A minibinder for glutathione S-transferase, one mutation at a time

The target was a glutathione S-transferase from Pseudomonadota, a member of an enzyme family known for attaching glutathione to reactive compounds.

Target sequence: MMRLRYSPTSPFVRKVSVCALELELDTLIERIPTNPWDPASDIAVDNPLGRVPALTLDDGTLLYDSPVICEYLDSLAGSGRLFPVASVARWTALRRQALADGLLDTAITVFIEQVRRPQGLRWADWVEFQQTAVTRTLDALEGEAELLEIGAPTIGEIAIACALDWLVFRGVRPDWREQRPRLAAWHGEICQRPAFVVTVPREPS

Starting minibinder, 73 residues: EVELRPISDRRAETIYRYVKQYREEVGNKDLEARFVRENGDAVLVVKRYDPDADAFVPVARYRYDGSGPVRRR

The site on the target combined a nonpolar patch (Leu21, Pro194, Val197 and Val198) with more polar residues, including Tyr6, Glu24, Arg31 and Arg202. Each design below made one mutation in the template, meaning the best binder up to that point. All structures and all shifts in binding were computed, and none was checked by experiment.

1. Val26 to Gln altered a binder loop residue that rested against the target's Tyr6. Predicted affinity rose, and this design became the template. The glutamine only grazed the target's Tyr6, Arg31 and Pro33, so the contacts did not readily explain the gain, though a polar side chain may have suited these surroundings.

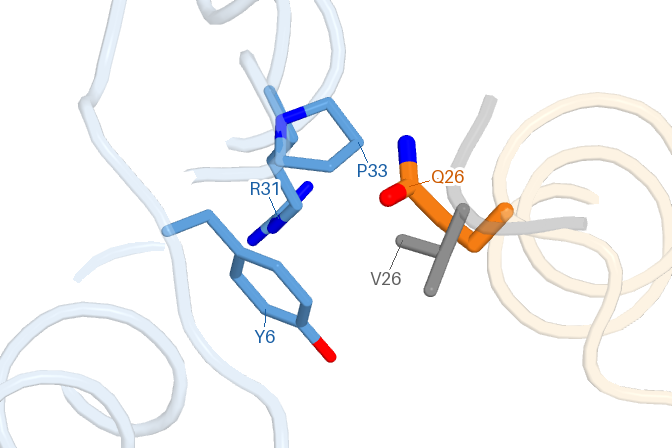
Val26 to Gln, with the old side chain in gray, the new one in orange, and the target's Tyr6, Arg31 and Pro33 in blue. Each close-up shows one of several predicted models, with close polar atoms joined by dashes; the text counts only contacts that most of the models share.

2. Leu31 to His changed a residue in the binder's first strand that packed against the target's Val198. The design came out behind in the prediction. Histidine made only faint contact with Val197, Val198 and Val200 on the target, suggesting that a polar ring was a poor substitute for leucine beside these valines.

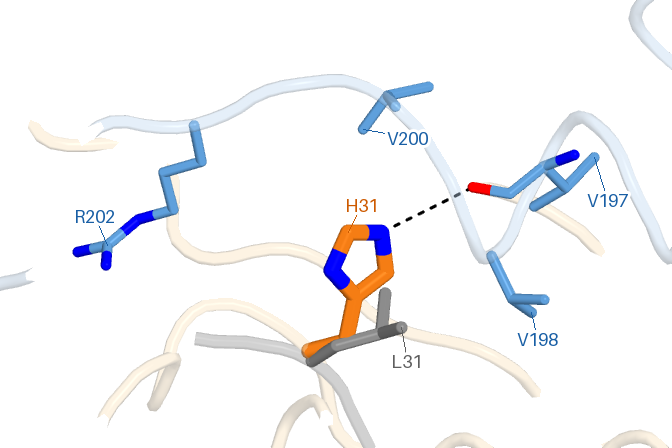
Leu31 to His, with the target's Val197, Val198, Val200 and Arg202.

3. Arg10 to Glu reversed a charge in the binder's helix, where the arginine lay against the target's Glu24 and formed a salt bridge with it. Predicted affinity fell sharply. The binder could not be placed reliably on the target, but losing the positive partner for Glu24 was a plausible cause.

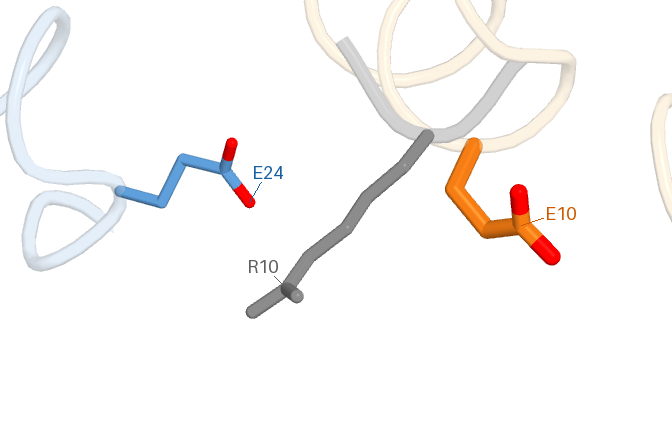
Arg10 to Glu, with the target's Glu24.

4. Asp30 to Gln neutralized a binder loop residue that touched the target's Arg202 and paired with its charge. Predicted affinity was lower than the template's. Glutamine still leaned on Arg202 but could not form the salt bridge, which probably mattered in this template.

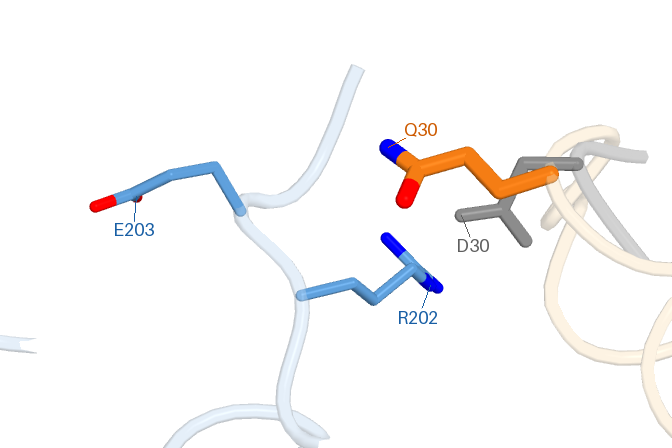
Asp30 to Gln, with the target's Arg202 and Glu203.

5. Arg10 to Ala cut the binder's salt-bridge partner for target Glu24 down to a methyl group. This design came out far behind in the prediction, with no dependable model of the complex. Since alanine, like glutamate, was costly here, the loss of arginine seemed a better explanation than charge repulsion alone.

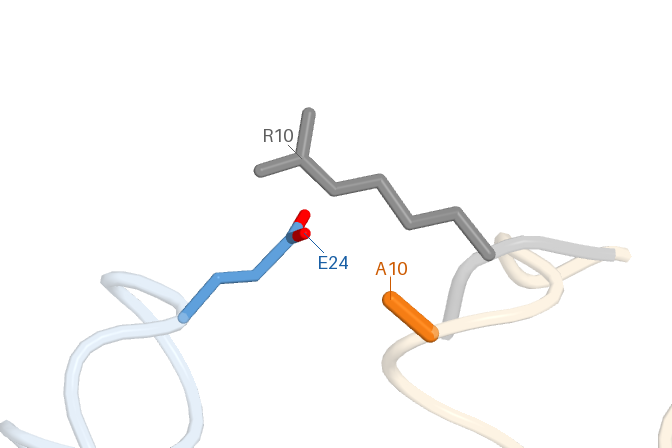
Arg10 to Ala, with the target's Glu24.

6. Asn28 to Ala shortened a binder loop residue that sat against the target's Arg202. Predicted affinity was about the same, and the template was kept. Alanine scarcely reached Arg202, so the asparagine's contact apparently contributed little.

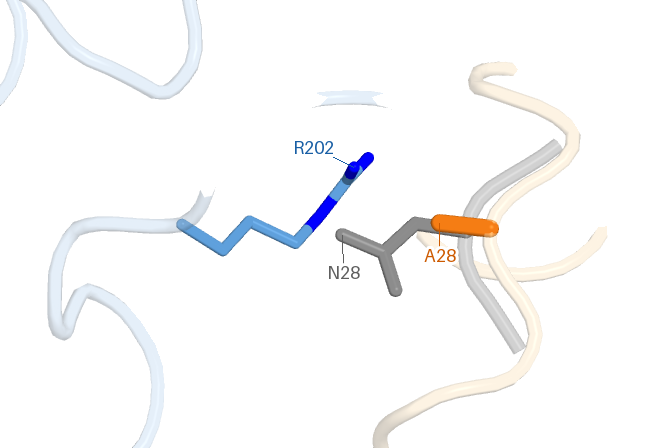
Asn28 to Ala, with the target's Arg202.

7. Arg11 to Leu replaced a residue in the binder's helix. On the target, the arginine hydrogen-bonded to the backbone of Leu21 and Glu22, formed a salt bridge with Glu24 and lay near Arg81. Predicted affinity was higher, and the mutation was carried forward. Leucine only brushed the target's Leu21, Glu24 and Pro194, while the binder's Ile15 gained packing against Leu21. Less repulsion from Arg81 and a snugger nonpolar fit may have outweighed the lost polar bonds.

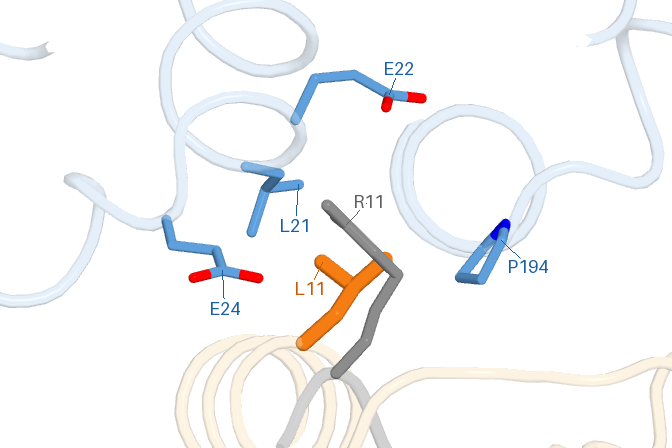
Arg11 to Leu, with the target's Leu21, Glu22, Glu24 and Pro194.

8. Ala60 to Tyr put an aromatic ring in the binder's third strand, where alanine met the target's Val197. Predicted affinity fell steeply. No trustworthy arrangement of the two proteins emerged, possibly because there was too little room for the ring.

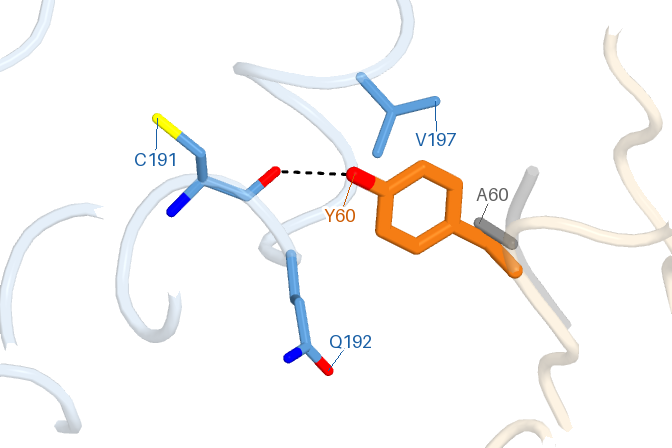
Ala60 to Tyr, with the target's Cys191, Gln192 and Val197.

9. Asn28 to Tyr enlarged a binder loop residue that, in this template, only skimmed the target's Pro204. The design came out level in the prediction and was not adopted. Tyrosine packed against the target's Tyr6, Pro8 and Pro204, but the added contact brought no evident benefit.

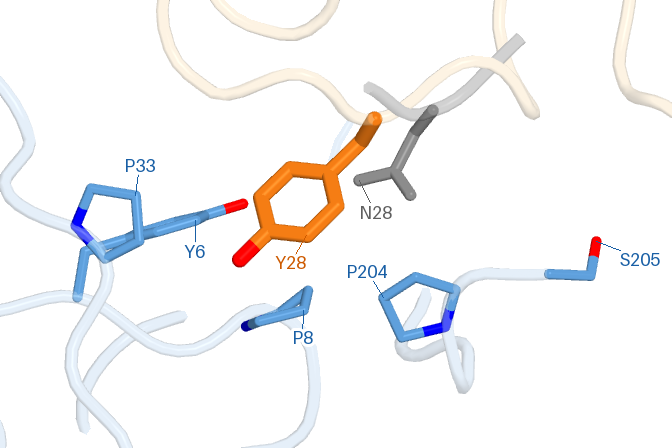
Asn28 to Tyr, with the target's Tyr6, Pro8, Pro33, Pro204 and Ser205.

10. Tyr62 to Leu changed a residue in the binder's third strand that covered the target's Pro194 and hydrogen-bonded to the backbone of its Gln192. Predicted affinity fell. Leucine kept only the Pro194 contact. Elsewhere, binder Arg5 lost its salt bridge to target Glu189, and binder Ile15 lost its packing on target Leu21. Replacing a flat ring with a branched side chain may have shifted how the binder sat.

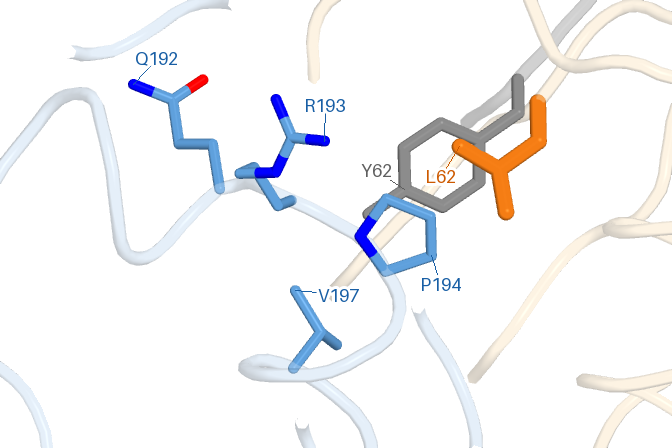
Tyr62 to Leu, with the target's Gln192, Arg193, Pro194 and Val197.

11. Ala60 to Leu lengthened the binder side chain that touched the target's Val197. The result was a much lower predicted affinity. Leucine reached both Pro194 and Val197, but the binder's Arg5, Ile7 and Ile15 lost interactions with the target's Glu189, Pro194 and Leu21, respectively. Together with the tyrosine result, this suggested that bulk at position 60 pushed other parts of the interface out of place.

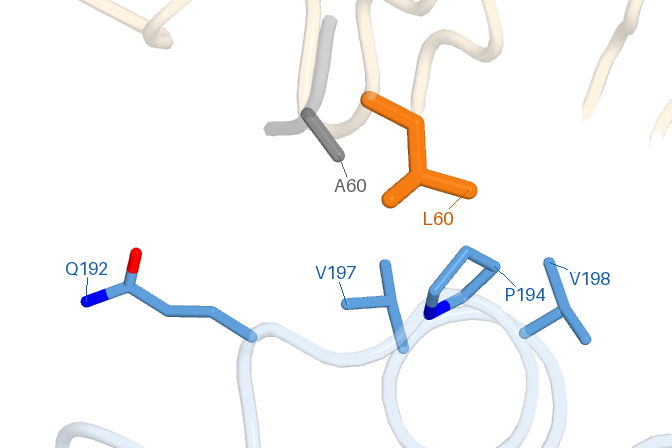
Ala60 to Leu, with the target's Gln192, Pro194, Val197 and Val198.

12. Glu32 to Asp shortened an acidic residue in the binder's first strand that had no consistent contact with the target. Predicted affinity held steady, and the template stayed. Aspartate made no lasting contact either, which probably explained the indifference.

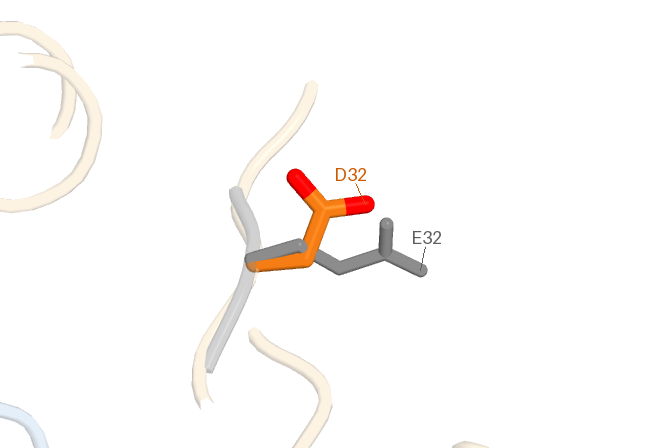
Glu32 to Asp, with no target residue near enough to draw.

13. Tyr22 to Gln replaced a ring on the binder's helix that just reached the target's Arg202. The design came out ahead in the prediction and became the template. Gln22 hydrogen-bonded to the target's Tyr6. The binder's Gln26 gained hydrogen bonds to the backbone of target Arg31 and, through its own backbone, to Arg202, while binder Leu11 settled onto target Pro194. These gains apparently more than repaid the loss of the salt bridge between binder Asp30 and Arg202.

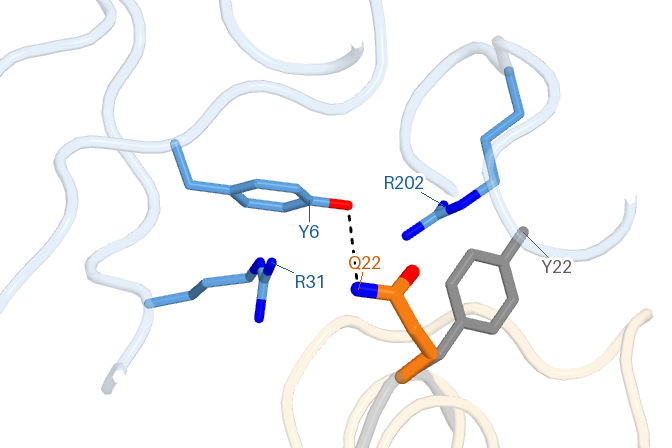
Tyr22 to Gln, with the target's Tyr6, Arg31 and Arg202.

14. Asn28 to Trp placed a double ring in the binder loop, where asparagine again lay against the target's Arg202. Predicted affinity was lower. Tryptophan touched the target's Pro8, Arg202, Glu203 and Pro204, and the binder's Asp30 regained its salt bridge. However, binder Gln26 lost its packing on target Tyr6, and the backbones of binder Gln26 and Gly27 lost their hydrogen bonds to target Arg202 and Ser205. Accommodating a side chain even larger than tyrosine probably disturbed the loop.

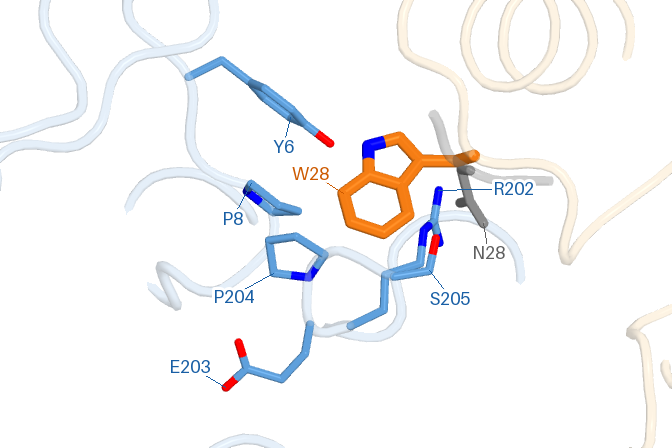
Asn28 to Trp, with the target's Tyr6, Pro8 and Arg202 through Ser205.

15. Tyr62 to Phe removed the hydroxyl from the binder residue that bonded to the target's Gln192 backbone and rested on its Pro194. Predicted affinity was essentially unchanged, so tyrosine was retained. Phenylalanine stayed on Pro194 without the hydrogen bond. Set beside the leucine result, this implied that the ring mattered more than the hydroxyl.

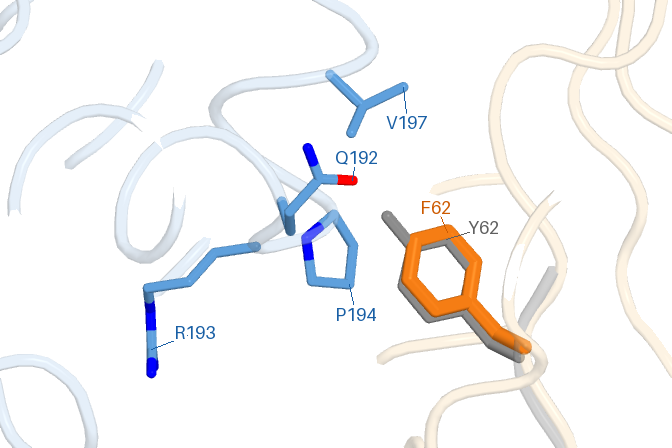
Tyr62 to Phe, with the target's Gln192, Arg193, Pro194 and Val197.

16. Arg17 to Gln took the charge off a binder helix residue that packed against the target's Thr27. The design roughly tied with the template in the prediction and was set aside. Glutamine hardly met Thr27, and binder Gly27 lost its bond to target Ser205. A new hydrogen bond from binder Gln21 to the backbone of target Ile29 may have compensated.

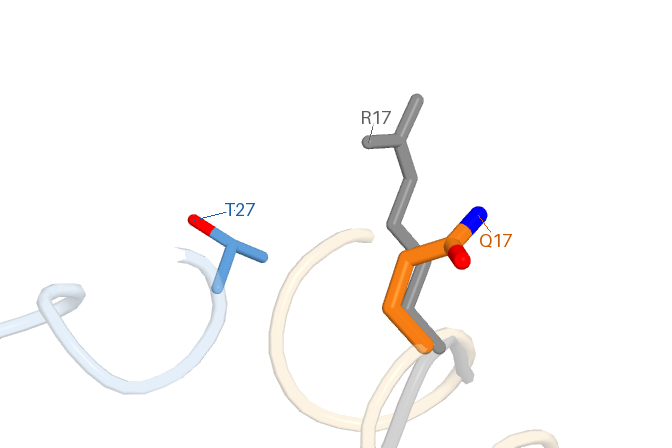
Arg17 to Gln, with the target's Thr27.

The best of the series was design 13, which combined Val26 to Gln, Arg11 to Leu and Tyr22 to Gln. Its predicted affinity was far higher than the starting binder's, and its interface was modelled with confidence.

Final sequence: EVELRPISDRLAETIYRYVKQQREEQGNKDLEARFVRENGDAVLVVKRYDPDADAFVPVARYRYDGSGPVRRR

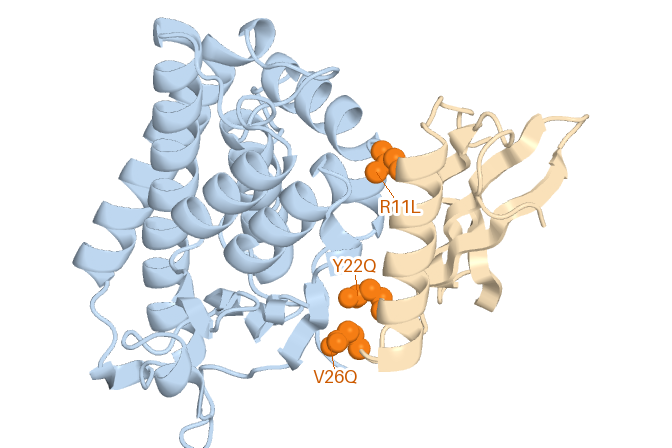
The whole final complex, with the target in pale blue, the binder in pale orange and the side chains that differ from the start as orange spheres.

The predictions favored a binder that covered the target's Leu21, Pro194, Val197 and Val198 with well-fitted nonpolar side chains. On the binder, that meant leucine at positions 11 and 31, a small residue at 60 and an aromatic ring at 62. The binder's Ile7, Ile15, Tyr18, Val19 and Val46 also lined this patch, though they were never varied. Around it, the predictions preferred arginine at binder position 10 to pair with target Glu24, and glutamines at 22 and 26 to hydrogen-bond with target Tyr6 and Arg31. Binder Asp30 was preferred over glutamine, although its salt bridge was absent from the final model.

Binder positions 17 and 32 tolerated the mutations tried, and position 28 accepted alanine or tyrosine. By the same predictions, the changes most worth avoiding were removing Arg10 and adding bulk at 60, followed by histidine at 31, leucine at 62 and tryptophan at 28.